The starting design is a nanobody set against a largely helical patch of its target, a DNA-binding response regulator from Bacillaceae. All three binding loops (CDRs) touch the target, with help from the framework. Every structure here is predicted, and every binding outcome is computed from those structures rather than measured.

Target sequence: MKVTSLEKEIIELIAHEVPNKEIAKILCYSQRNIEHQISKLFYKFGVQTRVGLIIATISMGLLDLSKIKKVI

Starting nanobody: EVQLVESGGGLVQPGGSLRLSCAASGSTGRYLFMAWYRQAPGKGRELVAGILDSGRERYADSVKGRFTISRDNAKNTLYLQMNSLRPEDTAVYYCAFLIESGSSGSFRTYWGQGTLVTVSS

Modelled complex:
């Protein structure tokens, strides 16, 4: 499975719980484009939700939890 | 309250180099994404290079291999090393930081005022 550099950025920002609106702002895309990219990621990973996407990407080693959020 | 200050712009000949700096002050949040953008006259703003909290970098195709993004987390400063500059790189360059404030995910994007880079003989 091939994941683009942009897709990896989106996944990482989702893992930080960043809303789509803010992802769109910082990446210089429309919110509609970001929503489309996320829908394509759901299809690519066979998941239905942002939580499902994060679980799948951790399981595959694409996302390193130690770099995403500190323990509360 | 967060203030971003760019520096390092100027006039340079084609083939030359510049190093841009962007220093952040006024916040202790987590810097989730730090990026450089540029806007040429009559054009839209485009992302030039970005770096995620994890250290993952992305570059626009037009600058790949010529520009290098880097950061100094101790100084809350973002850098852009621009080599092999071309007239097409002429633009106002902006930095932006996506910051998560506090412990519970208040997210804001902050922008610098911009620094002009002119590449001309």
């Amino acid at each position: 499975m091939k994941v683009t550099s942009l897709e990896k950025e989106i996944i990482e920002l989702i893992a930080h719980e960043v809303p789509n609106k803010e992802i769109a702002k910082i990446l210089c895309y429309s919110q509609r484009n970001i929503e489309h990219q996320i829908s394509k990621l759901f299809y690519k990973f066979g998941v239905q939700t942002r939580v499902g996407l994060i679980i799948a990407t951790i399981s595959m080693g694409l996302l390193d939890l130690s770099k995403i959020k500190k323990v509360i | 309250e967060v203030q971003l200050v760019e520096s390092g712009g100027g006039l340079v000949q084609p083939g030359g180099s510049l190093r841009l700096s962007c220093a952040a002050s006024g916040s202790t949040g987590r810097y989730l994404f730090m990026a450089w953008y540029r806007q040429a006259p009559g054009k839209g703003r485009e992302l030039v290079a970005g770096i995620l909290d994890s250290g993952r970098e992305r570059y626009a195709d037009s600058v790949k291999g010529r520009f290098t993004i880097s950061r100094d987390n101790a100084k809350n400063t973002l850098y852009l090393q621009m080599n092999s500059l071309r007239p097409e790189d002429t633009a106002v360059y902006y930095c932006a930081f996506l910051i998560e404030s506090g412990s519970s995910g208040s997210f804001r994007t902050y922008w610098g005022q911009g620094t002009l880079v002119t590449v001309s003989s």

Numbering runs sequentially along each chain. The binder's Phe33, Tyr37 and Leu98 gather around target Ile26, while CDR2 faces the target's acidic Glu9 and Glu12. This is our first working design, and all mutations are in the binder.

## Positions 32 and 56

Q: Leu32 in CDR1 rests on target His16, and Arg56 in CDR2 forms a salt bridge with target Glu12. Do arginine in place of Leu32 and leucine in place of Arg56 reduce affinity?

A: Yes, predicted affinity falls sharply. No reliable pose emerges, and either the added charge or the lost salt bridge could be responsible.

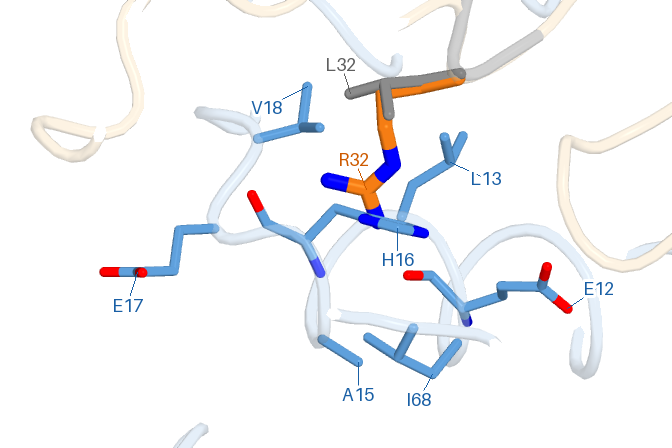
Arginine (orange) in place of Leu32 (gray), overlaid on the earlier pose near target Leu13 and His16 (blue). These views use one predicted model apiece and draw its polar contacts as dashes; some don't hold up in repeat predictions, and the text doesn't count them.

## Positions 32 and 109

Q: Leu32 touches target His16, and Thr109 in CDR3 hydrogen-bonds to target Glu22. True or false: isoleucine in place of Leu32 and tryptophan in place of Thr109 leave binding about equal?

A: False; predicted binding is worse. Both contacts survive and tryptophan reaches target Lys25 and Ile26, but binder Tyr37 loses its hold on Ile26. The large ring may displace its neighbors.

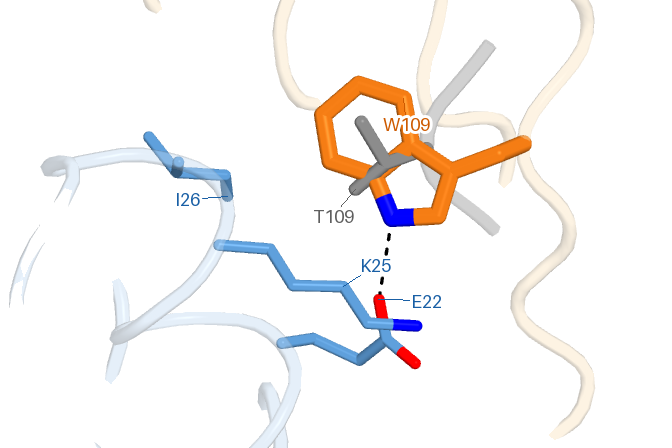
Tryptophan in place of Thr109, with target Glu22, Lys25 and Ile26.

## Positions 98 and 107

Q: In CDR3, Leu98 lies against target Val18 and Ile26, and Phe107 against target Glu17, Val18 and Pro19. Is binding better with isoleucine in place of Leu98 and tyrosine in place of Phe107?

A: No, it is predicted to be far worse, with no dependable pose. Isoleucine branches closer to the backbone and may fit poorly, though tyrosine could also contribute.

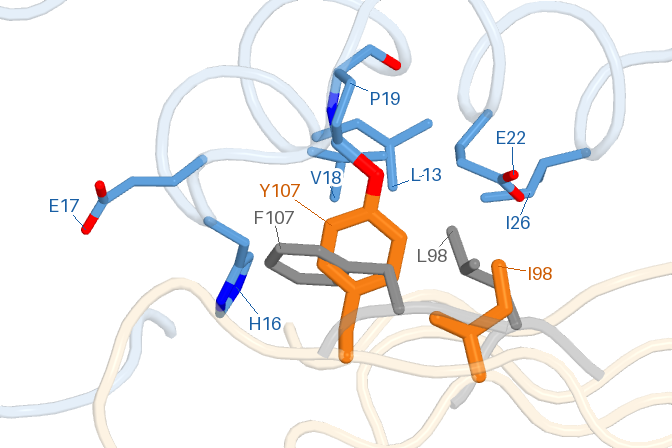
Tyrosine in place of Phe107 and isoleucine in place of Leu98, with target Val18, Pro19 and Ile26.

## Positions 100 and 107

Q: Glu100 in CDR3 has no steady target contact, while Phe107 covers the target's Glu17 to Pro19 loop. Do glutamine in place of Glu100 and tryptophan in place of Phe107 reduce affinity?

A: No, predicted affinity rises, and both join the working design. Tryptophan stays on target Val18 and Pro19 and hydrogen-bonds to the target's His16 backbone, which phenylalanine's ring cannot do. Gln100 makes no steady contact, but removing a charge may also help.

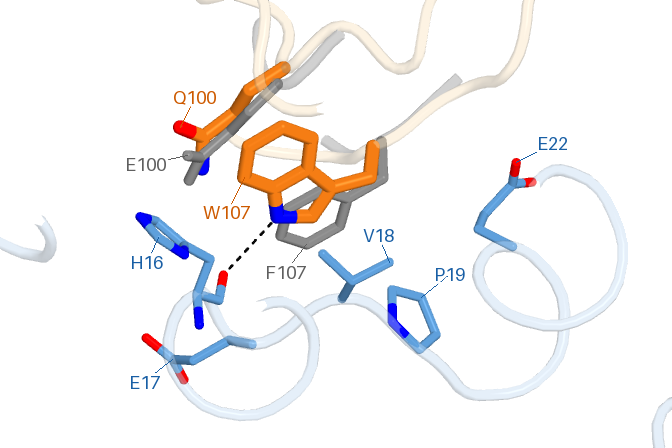
Tryptophan in place of Phe107 and glutamine in place of Glu100, with target His16, Val18 and Pro19.

## Positions 98 and 109

Q: Leu98 contacts target Val18 and Ile26, and Thr109 now bonds to target Glu22 through both backbone and side chain. True or false: phenylalanine in place of Leu98 and isoleucine in place of Thr109 leave binding about equal?

A: False; modelled binding is far worse and the pose uncertain. Phenylalanine may be too bulky, and isoleucine lacks threonine's hydroxyl.

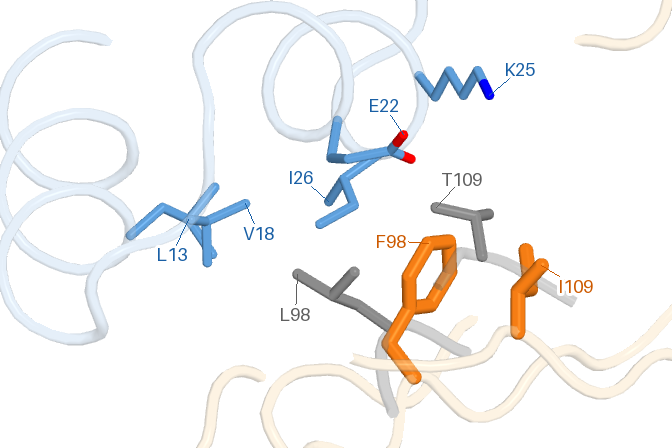
Phenylalanine in place of Leu98 and isoleucine in place of Thr109, with target Val18, Glu22 and Ile26.

## Position 30

Q: Arg30 in CDR1 hydrogen-bonds to target His16 and the backbone of target Lys67 and Ile68. Is binding better with serine in place of Arg30?

A: No, it is predicted to be about the same, so arginine stays. Serine only grazes target Val71, suggesting that those hydrogen bonds add little.

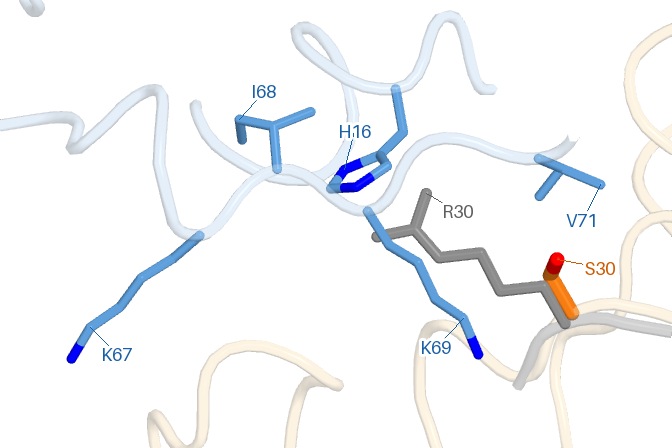
Serine in place of Arg30, with target His16, Lys67, Ile68 and Val71.

## Positions 52 and 98

Q: Leu52 in CDR2 sits against target Glu9, Glu12 and Leu13, and Leu98 against target Val18 and Ile26. Do arginine in place of Leu52 and proline in place of Leu98 reduce affinity?

A: Yes, computed affinity drops steeply, leaving no trustworthy pose. The pair probably disrupts hydrophobic packing, and proline may distort the backbone.

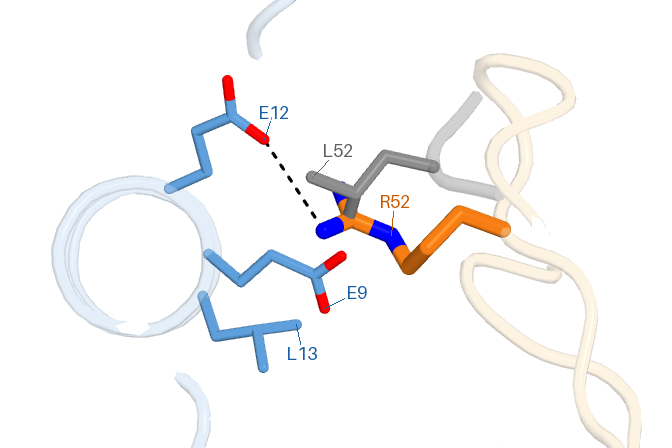
Arginine in place of Leu52, with target Glu9, Glu12 and Leu13.

## Positions 32 and 58

Q: Leu32 touches target Leu13 and His16. Arg58 in CDR2 lies along target Ser5 and Leu6 and salt-bridges target Glu9. True or false: tyrosines in place of Leu32 and Arg58 leave binding about equal?

A: False; predicted binding is much weaker, and the binder cannot be placed reliably. Crowding at 32 and the lost charge pair are both plausible causes.

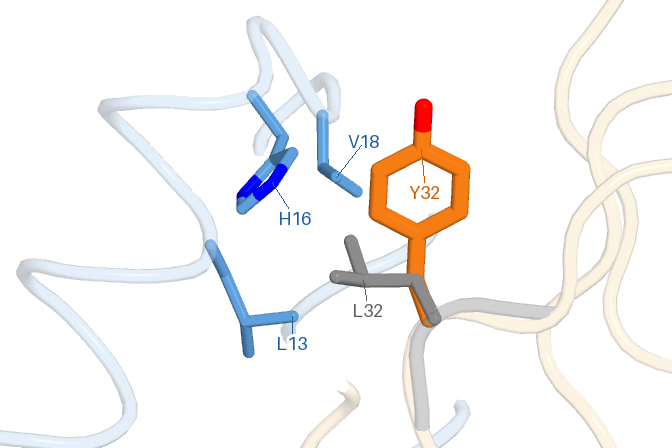
Tyrosine in place of Leu32, overlaid on the earlier pose near target Leu13, His16 and Val18.

## Position 53

Q: Asp53 in CDR2 only brushes target His16. Is binding better with glycine in place of Asp53?

A: No, it is predicted to be far worse. Glycine makes no steady contact, and binder Arg30 and Phe33 lose some of theirs. Direct contacts at 53 don't explain the drop; aspartate may hold the loop in shape.

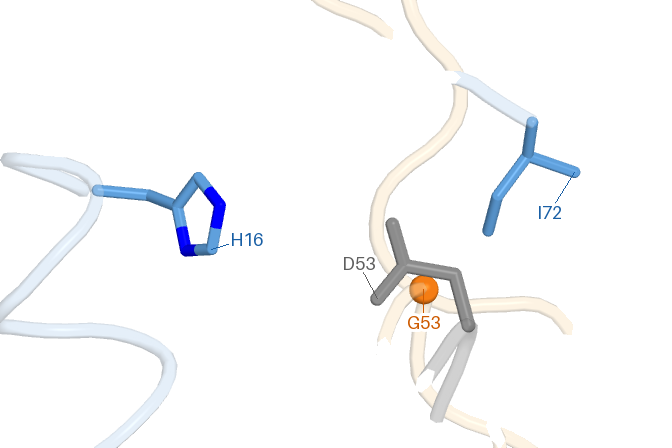
Glycine in place of Asp53, with target His16 and Ile72.

## Position 109

Q: Thr109 holds target Glu22 by backbone and side chain. Does histidine in place of Thr109 reduce affinity?

A: Yes, predicted affinity decreases greatly. Histidine bonds to target Glu22 and meets target Lys25 and Ile26, but the backbone bond disappears and binder Phe33 loses packing. Compact threonine probably lets the loop sit closer.

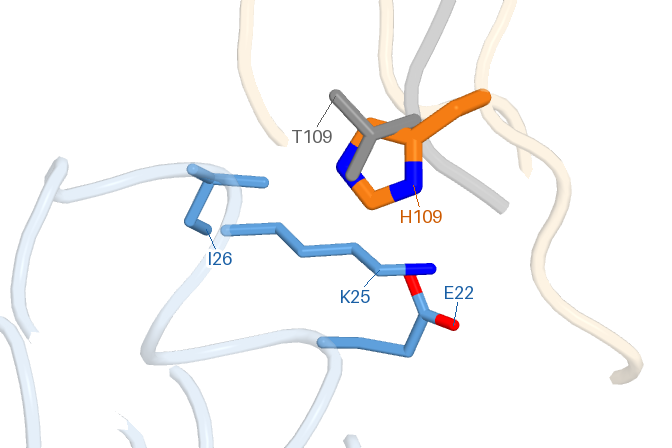
Histidine in place of Thr109, with target Glu22, Lys25 and Ile26.

## Position 107

Q: Trp107 bonds to the target's His16 backbone and covers its Val18 and Pro19. True or false: glutamate in place of Trp107 leaves binding about equal?

A: True, in the prediction, and tryptophan stays. Glutamate keeps only the contact with target Pro19, which cautions against crediting the earlier gain to tryptophan alone.

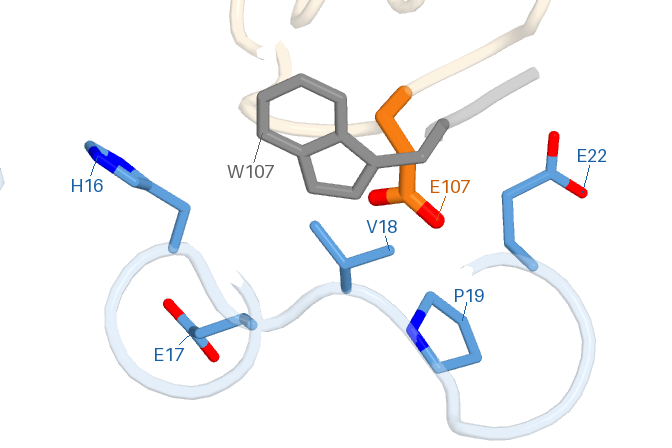
Glutamate in place of Trp107, with target His16, Val18 and Pro19.

## Positions 54 and 98

Q: Ser54 in CDR2 hydrogen-bonds to target Glu12, and Leu98 meets target Val18 and Ile26. Is binding better with tryptophan in place of Ser54 and methionine in place of Leu98?

A: No, modelled binding is far worse, without a credible pose. Tryptophan may overfill a small polar site, or flexible methionine may pack less snugly.

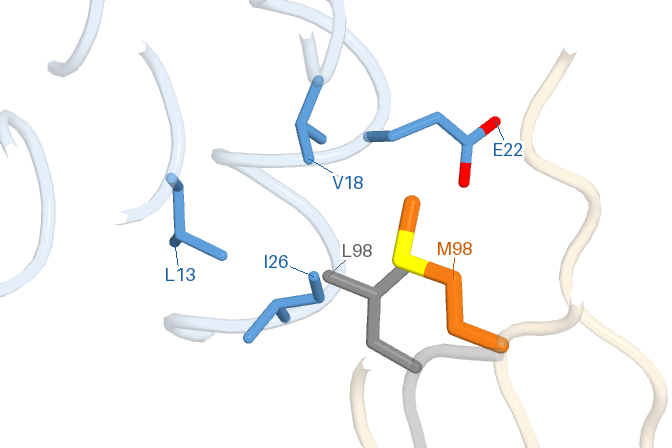
Methionine in place of Leu98, with target Val18 and Ile26.

## Position 33

Q: Phe33 in CDR1 nestles against target Glu9, Ile26 and Leu27. Does tyrosine in place of Phe33 reduce affinity?

A: No, predicted affinity increases, and tyrosine enters the working design. It keeps those contacts, adds target Leu13 and hydrogen-bonds to target Glu9. A ring tipped with a hydroxyl seems to suit a hydrophobic patch with an acidic rim.

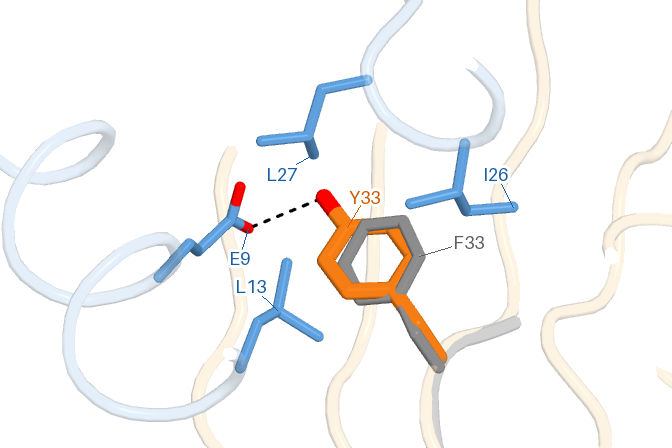
Tyrosine in place of Phe33, with target Glu9, Leu13, Ile26 and Leu27.

## Positions 32 and 109 again

Q: Leu32 touches target Leu13 and His16. Thr109 bonds to target Glu22 and now also meets target Lys25 and Ile26. True or false: lysine in place of Leu32 and aspartate in place of Thr109 leave binding about equal?

A: False; computed binding is far weaker and the pose unresolved. Aspartate may repel target Glu22, while lysine may bury a charge.

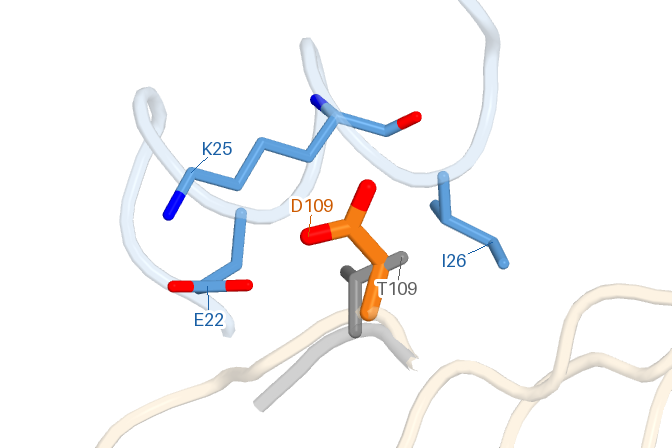
Aspartate in place of Thr109, overlaid on the earlier pose near target Glu22, Lys25 and Ile26.

## Positions 32 and 50

Q: Leu32 rests on target Leu13 and His16, while Gly50 in CDR2 just skims target Glu9. Is binding better with arginine in place of Leu32 and lysine in place of Gly50?

A: No, it is predicted to be far worse. Arginine hydrogen-bonds to target His16 and lysine salt-bridges target Glu9, but binder positions 32, 33 and 52 all lose packing. The new polar bonds apparently cannot repay that loss.

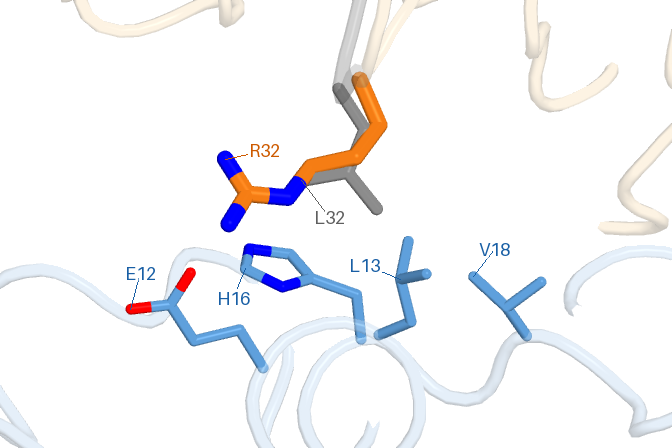
Arginine in place of Leu32, with target Leu13 and His16.

## Positions 30 and 108

Q: Arg30 now lies against target Lys69 and bonds to its backbone, while Arg108 in CDR3 scarcely reaches target Glu22. Do phenylalanine in place of Arg30 and glycine in place of Arg108 reduce affinity?

A: No, predicted affinity improves, and both are kept. Phenylalanine settles against target His16 and Lys69, while glycine remains marginal to the interface. Aromatic packing, a freer CDR3 or both could explain the gain.

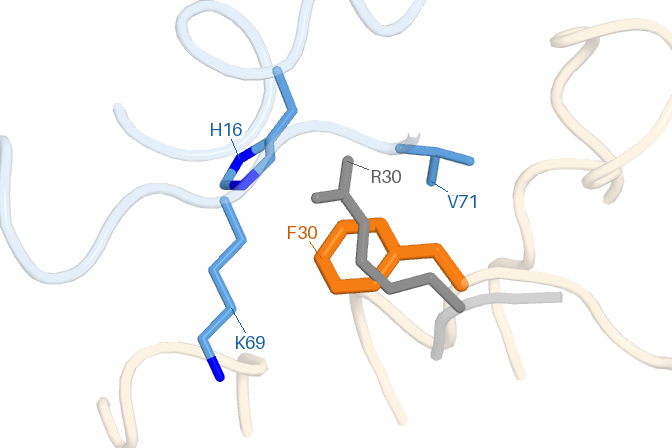
Phenylalanine in place of Arg30, with target His16, Lys69 and Val71.

## The resulting design

The best design carries Phe30, Tyr33, Gln100, Trp107 and Gly108. Its interface is confidently modelled, and it is predicted to bind far better than the start.

Final sequence: EVQLVESGGGLVQPGGSLRLSCAASGSTGFYLYMAWYRQAPGKGRELVAGILDSGRERYADSVKGRFTISRDNAKNTLYLQMNSLRPEDTAVYYCAFLIQSGSSGSWGTYWGQGTLVTVSS

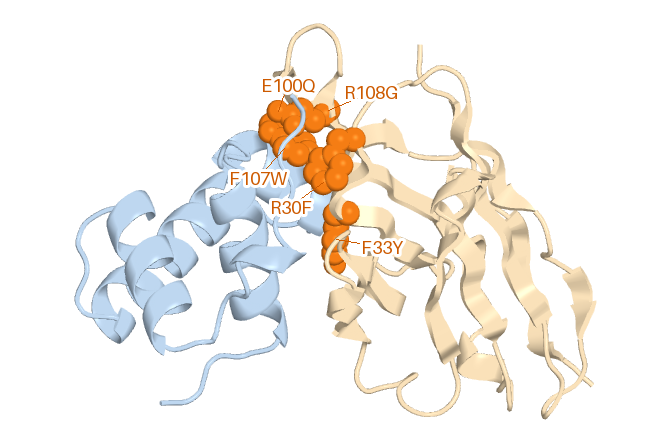
The final complex, with the target pale blue, the binder pale orange and the mutated side chains as orange spheres.

## What this target wants

The predictions favor snug packing over target Leu13, Val18, Ile26 and Leu27, bordered by partners for the target's glutamates. Binder Tyr33 supplies both and is the only gain traced to a single mutation. Small hydroxyl side chains at binder positions 54 and 109 meet target Glu12 and Glu22, while binder Arg56 and Arg58 pair with target Glu12 and Glu9.

They also favor keeping the binder's leucines at 32, 52 and 98, although these change only alongside other mutations. Positions 30 and 107 are more tolerant, with aromatics in the best design. The models argue against glycine at 53, rings at 109, and charged side chains that gain a bond at the expense of neighboring packing.